# Designing a minibinder for a halobacterial VapC homolog

The target is a homolog of the endonuclease VapC, from Halobacteria.

Target sequence: MQVVCIDSNIVLAARNANAKRHDDATAIFNAVDTGELPRGRLTNYVIPEILHPLQKRISKAAASDTLDRLQSSRGFEFVYVSKAVHLYGEQLFRTYEASSGPEWVDSILAAYMQSEDIEYIYSFDDDFDVFDNVTRLTTATNPFKPD

Starting binder: SLDLIRTSPPGSPAYAIGLLIYLMQLYKKAADRLKAIAEVRRLAQRNYRATKSPLDKRLFRRLFRAIDYLEFVVENGDAEEDVQHVLSVARGIV

Predicted complex (target, then binder):
């Protein structure tokens, strides 16, 4: 089955009607949820990046509701980063240490994607563009059906 | 793995993947595995440069990423389950 990774900023923007990219984010979120896009993988490194801002900025109830929606969706899949992937991601993070390069979680996601042979991530964070194994998507275009 | 070697052209990504899996099953010591990884990388690099197939070039690039991660796992870990997972992912390329 074809799969993609989902970055936290897609879910956050979909939950915020005032977000700059809200319309793109809701299109992506809904298409993953309905199966119009491939199954979207959410790593255990991305979950805190979703839930902590929701709890702090809105409420624990809003964070719990978002978690429930993601867990009940057949389009989203929760996955766990192995120790080996974590350590490889640390190596990737240190490769870009002398630049304004990718943050810790971005590096772990790139390592996860490499370890799983996953090419595509939906994200508004252009820091992913430094990873040659990662193709970043910002709209609800299906990368396996390019028309 | 032997089925990929037997049924694939020697210059193809599938042949290289089959050879990688075979050698990882043949050798269990990290030093032997790292040497085998290096040999498969060299073979794949030569065949990547030689092929005119855009599809094969893309499959080789995916293989190189799997090889890079596999090398890290063999060098820094000793968990056979991690090695086998990477080989399963590589098998899925073709």
């Amino acid at each position: 089955m074809q799969v993609v990774c989902i970055d936290s900023n897609i879910v956050l923007a979909a939950r915020n009607a005032n977000a700059k990219r809200h319309d793109d984010a809701t299109a992506i979120f809904n298409a993953v949820d309905t199966g119009e896009l491939p199954r979207g993988r959410l790593t255990n490194y991305v979950i805190p990046e979703i839930l902590h801002p929701l709890q702090k900025r809105i409420s624990k109830a809003a964070a719990s509701d978002t978690l429930d929606r993601l867990q009940s969706s057949r389009g989203f899949e929760f996955v766990y980063v192995s120790k080996a992937v974590h350590l490889y991601g640390e190596q990737l993070f240190r490769t870009y240490e002398a630049s304004s390069g990718p943050e810790w979680v971005d590096s772990i996601l790139a390592a996860y994607m490499q370890s799983e042979d996953i090419e595509y991530i939906y994200s508004f964070d252009d820091d992913f563009d430094v990873f040659d194994n990662v193709t970043r998507l910002t709209t609800a275009t299906n990368p396996f059906k390019p028309d | 793995s032997l089925d990929l070697i037997r049924t694939s052209p020697p210059g193809s990504p599938a042949y290289a993947i089959g050879l990688l899996i075979y050698l990882m099953q043949l050798y269990k010591k990290a030093a032997d595995r790292l040497k085998a990884i290096a040999e498969v990388r060299r073979l794949a690099q030569r065949n990547y440069r030689a092929t005119k197939s855009p599809l094969d070039k893309r499959l080789f690039r995916r293989l190189f990423r799997a090889i890079d991660y596999l090398e890290f796992v063999v060098e820094n870990g000793d968990a056979e389950e991690d090695v086998q997972h990477v080989l399963s992912v590589a098998r899925g390329i073709v």

Nothing here was tested in an assay: the structures and all effects on binding are a model's predictions.

## The face of helix 4

Round 1 makes two binder mutations, Y69→L and I93→Y. Y69, on helix 4, rests against the target's A84, V85, Y88 and S115 and hydrogen-bonds to the V85 backbone, while I93, on helix 5, only grazes the target's D117. The pair's predicted affinity falls far below that of the parent, here the starting design.

Y93 lies against D117, but the binder's V89 loses touch with that residue, and L69 keeps only Y88 and S115. Leucine may be too short to replace the ring, though either mutation could be responsible.

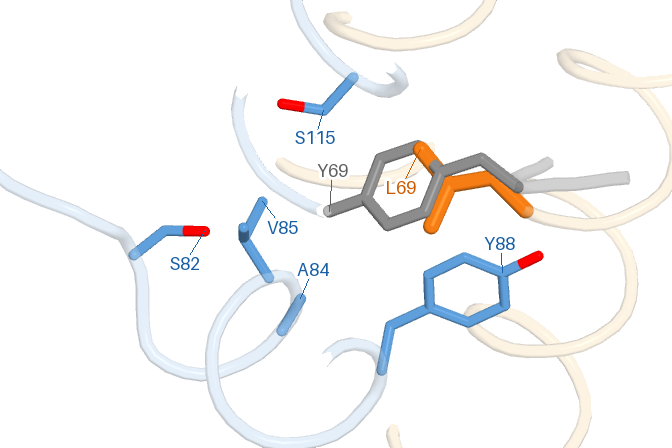
Y69→L beside the target's A84, V85, Y88 and S115, with the old side chain in gray, the new one in orange and target residues in blue. Only one of the repeated predictions is pictured each time, with dashes for its possible hydrogen bonds; some don't hold up in repeat predictions, and the text doesn't count them.

Round 2 tries R62→Q and R65→F. The binder's R62 forms a salt bridge with the target's D117, and R65 lies along the target's Q114 and N133, with hydrogen bonds to Q114 and the D132 backbone. This binder is expected to be much looser than the parent.

The model cannot place it reliably. Removing two positive charges beside an acidic surface is a plausible cause, but their shares cannot be separated.

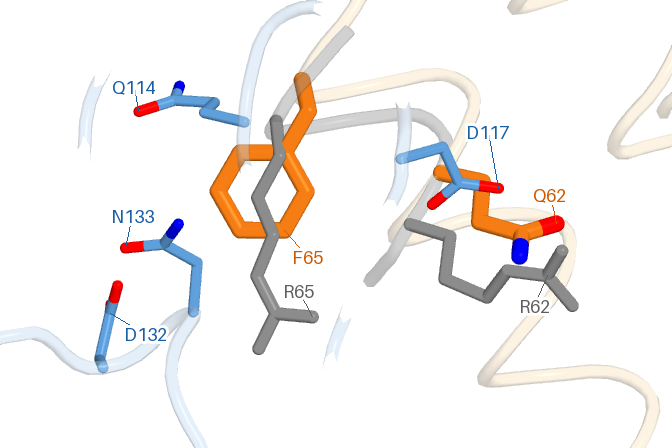
R62→Q and R65→F overlaid on the parent's pose, near the target's Q114, D117, D132 and N133.

Round 3 makes F72→I, replacing a binder ring that sits against the target's L87, Y88 and Q91. The predicted outcome, relative to the parent, is a large loss.

I72 reaches only Y88. The binder's Y69 also loses its hold on the target's A84 and V85, although D78 now meets A84. A short, branched side chain apparently cannot cover this patch, and the neighboring contacts suffer too.

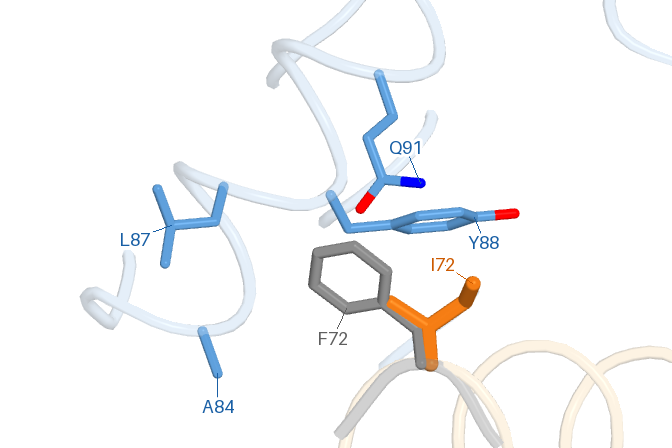
F72→I with the target's A84, L87, Y88 and Q91.

## Along helix 5

Round 4 tries D82→F, at a binder position that just brushes the target's A84. Its computed affinity trails the parent's.

F82 contacts the target's S82 and A84, so the contacts do not explain the drop. Touching more of the target is no guarantee of a better prediction.

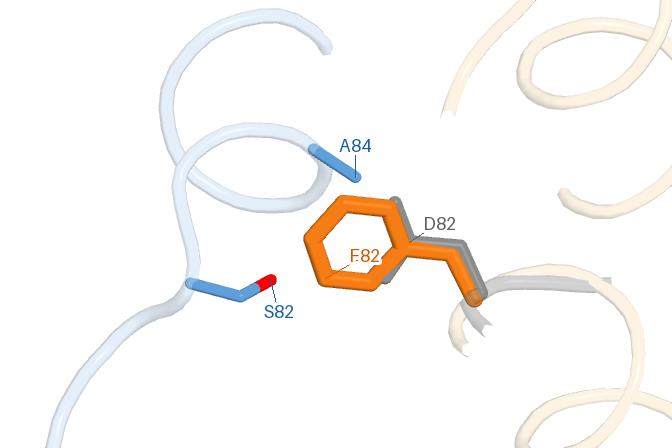
D82→F next to the target's S82 and A84.

Round 5 makes V89→T, where the binder's valine leans on the target's E116 and D117. The variant is predicted to bind more loosely than the parent.

T89 touches the same residues. Threonine has nearly valine's shape but trades a methyl for a hydroxyl, which may be costly to shield from water without a new hydrogen bond.

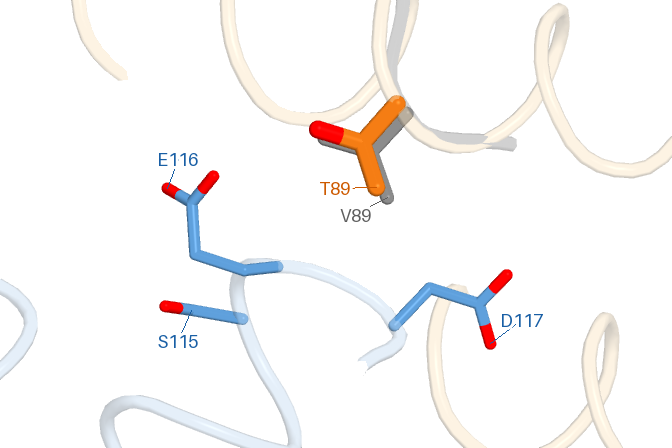
V89→T with the target's S115, E116 and D117.

Round 6 pairs D82→V with V89→Q, changing both the binder's slight contact with the target's A84 and its packing against E116 and D117. Against the parent, the modelled result is a heavy loss.

No trustworthy bound structure emerges. A polar residue at 89 fits the pattern of round 5, but position 82 has also proved sensitive, so the cause stays open.

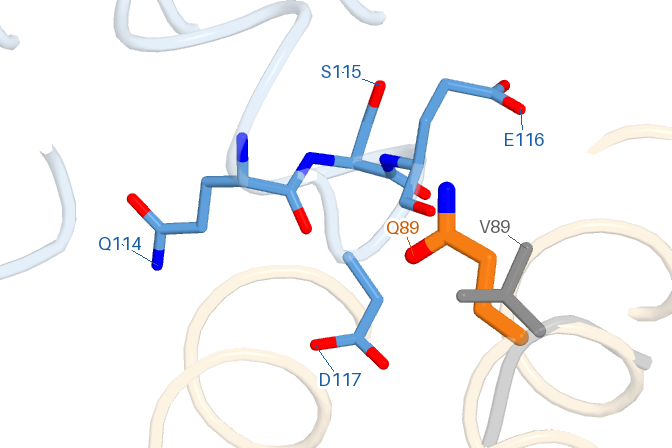
V89→Q overlaid on the parent's pose, near the target's Q114, S115, E116 and D117.

## The middle of helix 4

Round 7 combines A66→Q and Y69→F. The binder's A66 has no consistent contact with the target, while Y69 covers the target's A84, V85, Y88 and S115 and bonds to the V85 backbone. The pair's predicted affinity exceeds the parent's, and this design becomes the new parent.

Q66 reaches across to hydrogen-bond with the target's Q114 backbone. F69 keeps the tyrosine's packing without its hydroxyl, so that group appears dispensable here. The gain could come from the new bond, the more hydrophobic ring or both.

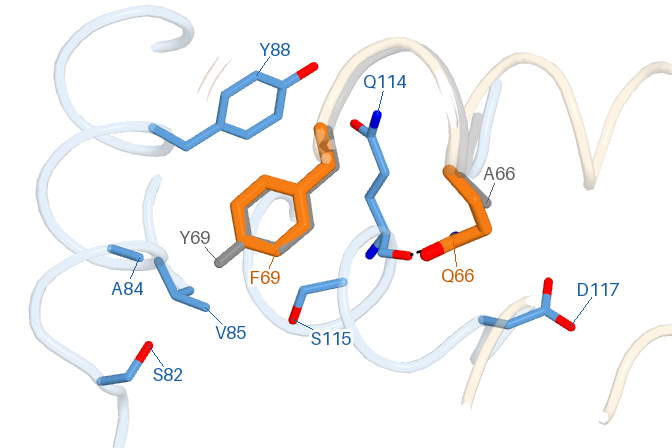
A66→Q and Y69→F among the target's A84, V85, Y88, Q114 and S115.

Round 8 tries R62→A and F69→Q, at the binder's salt bridge to the target's D117 and its ring against A84, V85, Y88 and S115. The model expects far looser binding than the parent's.

It finds no dependable pose. Alanine cannot pair with a charge, and glutamine is a polar substitute for an oily ring, so either change could do the damage.

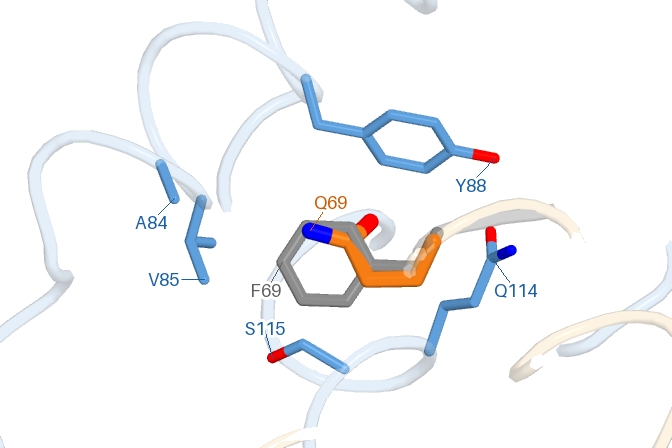
F69→Q overlaid on the parent's pose, near the target's A84, V85, Y88, Q114 and S115.

## The loop and the end of helix 4

Round 9 makes D78→L in the binder's loop between helices 4 and 5, where the aspartate has no regular partner on the target. The predicted outcome is a gain over the parent, and L78 is carried forward alongside Q66 and F69.

L78 settles against the target's A84, and the binder's D82 now does too. Leucine probably suits alanine's methyl better than a charged group does, extending the hydrophobic contact around F69.

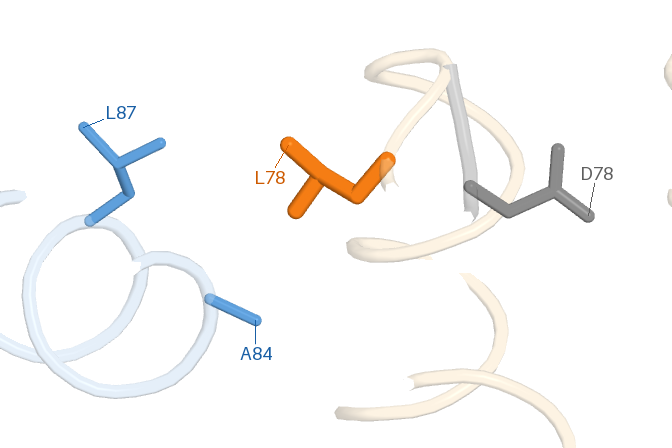
D78→L beside the target's A84 and L87.

Round 10 pairs F72→N with H85→Y. The binder's F72 spans the target's L87, Y88 and Q91, and its H85, on helix 5, hydrogen-bonds to the target's E116. Computed affinity lags far behind the parent's.

N72 keeps Y88 and bonds to Q91 but loses L87, which the binder's N76 and L78 now touch. Y85 retains a bond to E116, while the binder's V89 slips off D117. Losing the ring at 72 is a likely factor, given round 3, though Y85 may contribute.

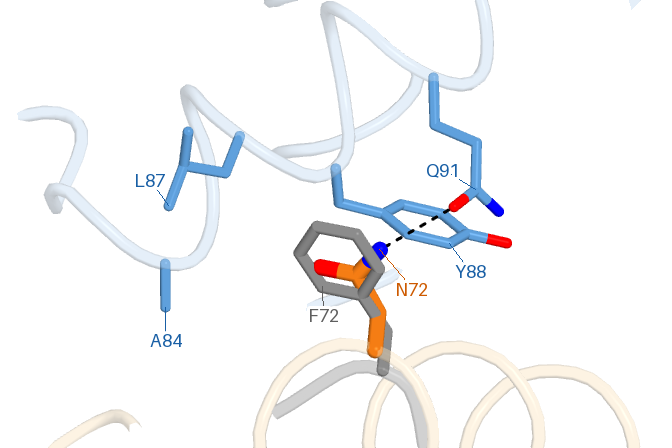
F72→N with the target's A84, L87, Y88 and Q91.

Round 11 tries Q66→Y and F72→E, changing the binder residues that bond to the target's Q114 backbone and cover L87, Y88 and Q91. This binder is predicted to be much looser than the parent.

Its position on the target is too uncertain to interpret. A charge against L87 and Y88 would be a poor chemical match, but the bulky tyrosine at 66 could also interfere.

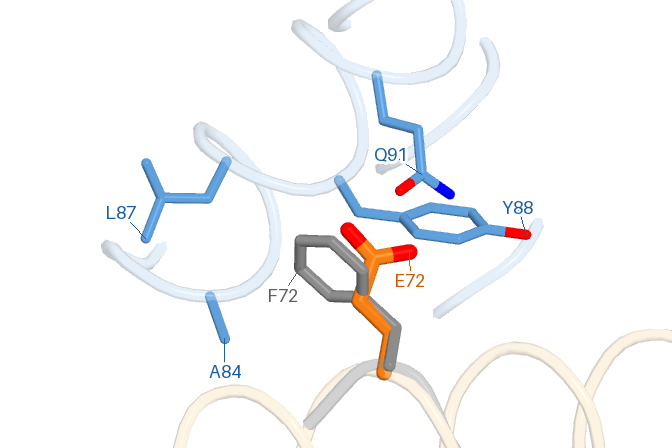
F72→E overlaid on the parent's pose, near the target's A84, L87, Y88 and Q91.

Round 12 makes Q66→N and F72→W, at the same backbone bond and the same ring contact. Compared with the parent, the expected outcome is a steep loss.

N66, one methylene shorter than glutamine, no longer holds any contact with the target. W72 touches the target's A84, L87 and Y88 and hydrogen-bonds to Q91. The lost bond at 66 or an awkward fit for the larger ring may outweigh those additions.

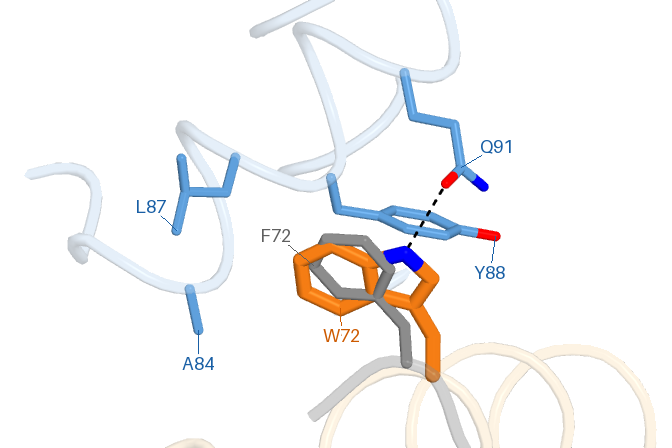
F72→W with the target's A84, L87, Y88 and Q91.

## Around the target's Q114 and Y88

Round 13 makes R65→Y. The binder's arginine runs along the target's Q114 and N133, bonding to Q114 through a backbone contact and to the D132 backbone. Predicted affinity roughly equals the parent's, so R65 stays.

Y65 keeps the Q114 bond, lies against Q114, D132 and N133, and bonds to the N133 backbone instead. Reach and hydrogen bonding may matter more here than charge. That hints that round 2 suffered from losing R62, or from phenylalanine's lack of a hydroxyl.

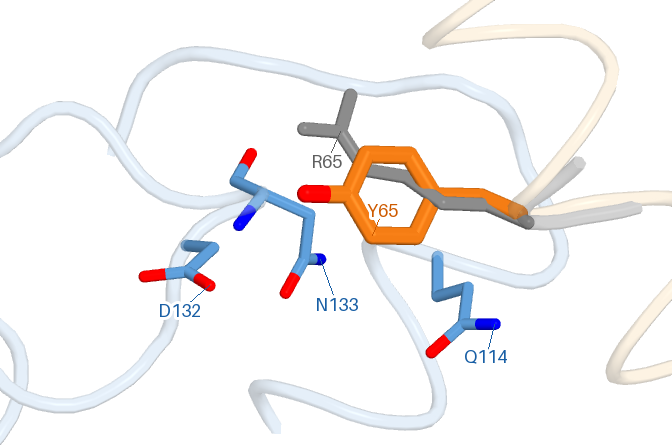
R65→Y with the target's Q114, D132 and N133.

Round 14 tries D68→S, at a binder position that only skims the target's Y88 and Q114. The variant is expected to bind on par with the parent and is not kept.

S68 remains just as peripheral, which suggests that the aspartate's charge adds little.

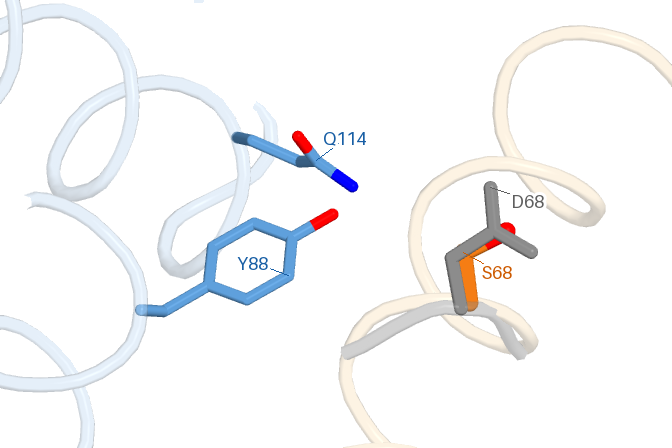
D68→S near the target's Y88 and Q114.

Round 15 combines D68→N and V73→M. The binder's D68 is at the fringe of the target's Y88 and Q114, and V73 is at the fringe of A84. The modelled outcome is a large loss against the parent.

Both new side chains stay marginal, so the contacts offer no explanation. Serine's tolerance at 68 casts some suspicion on M73, but neither mutation is tested alone.

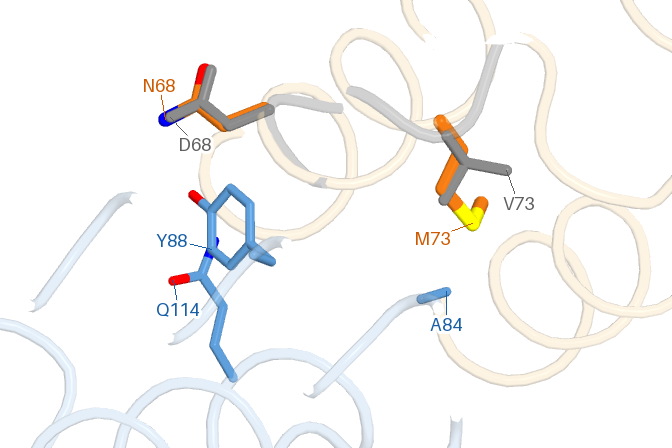
D68→N and V73→M near the target's A84, Y88 and Q114.

Round 16 pairs D68→S with F69→W, changing the binder's faint contact with the target's Y88 and Q114 and its ring against A84, V85, Y88 and S115. The predicted affinity falls short of the parent's.

Both positions keep the same neighbors. Since D68→S alone made little difference, tryptophan is the probable cause, perhaps because it is too bulky for this site.

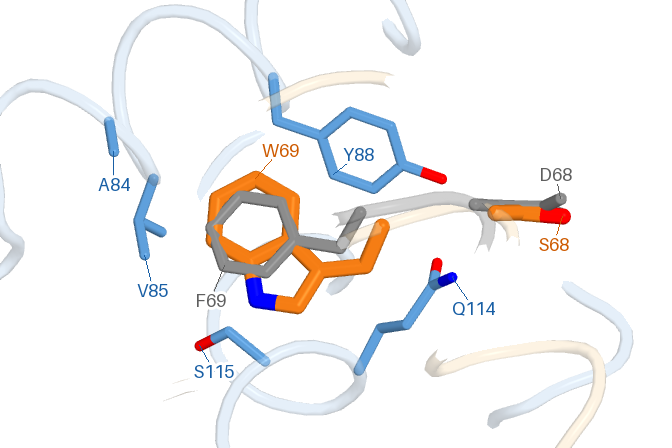
D68→S and F69→W with the target's A84, V85, Y88, Q114 and S115.

## The interface as a whole

The best design comes from round 9 and carries A66→Q, Y69→F and D78→L. It is predicted to bind far better than the starting design, and the model is confident in its interface.

Final binder: SLDLIRTSPPGSPAYAIGLLIYLMQLYKKAADRLKAIAEVRRLAQRNYRATKSPLDKRLFRRLFRQIDFLEFVVENGLAEEDVQHVLSVARGIV

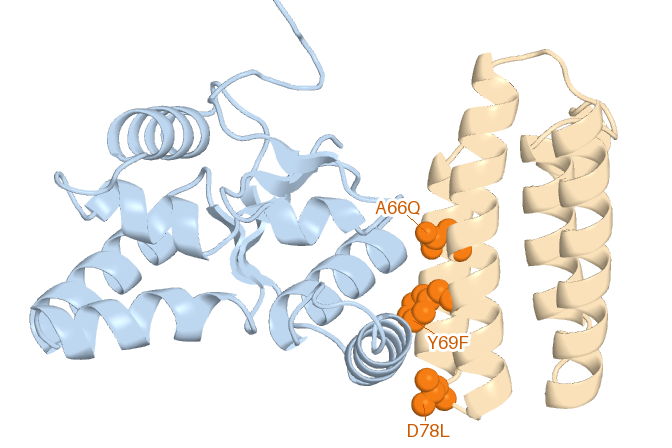
The final complex, with the target in pale blue, the binder in pale orange and side chains that differ from the start as orange spheres.

The predictions favor a hydrophobic core on the target's A84, V85, L87 and Y88. Phenylalanine at binder positions 69 and 72 covers it, and leucine at 78 extends the contact along A84. Every variant with a nonaromatic residue or tryptophan at 69 or 72 fares worse, though most carry a second mutation.

Beside that core, the predictions favor long side chains that can hydrogen-bond to the target's backbone: glutamine at binder position 66, and arginine or tyrosine at 65. The target's acidic edge meets the binder's R58 at E119, R62 at D117 and H85 at E116, with nonpolar V89 against E116 and D117. R58 is never varied, and R62 and H85 change only in pairs, so their individual worth is uncertain.

The modelled results argue against shortening Q66, giving up the R62 salt bridge, making position 89 polar or adding a bulky ring at 82. Even peripheral binder positions deserve caution, since changing 68 and 73 together brings a large predicted loss.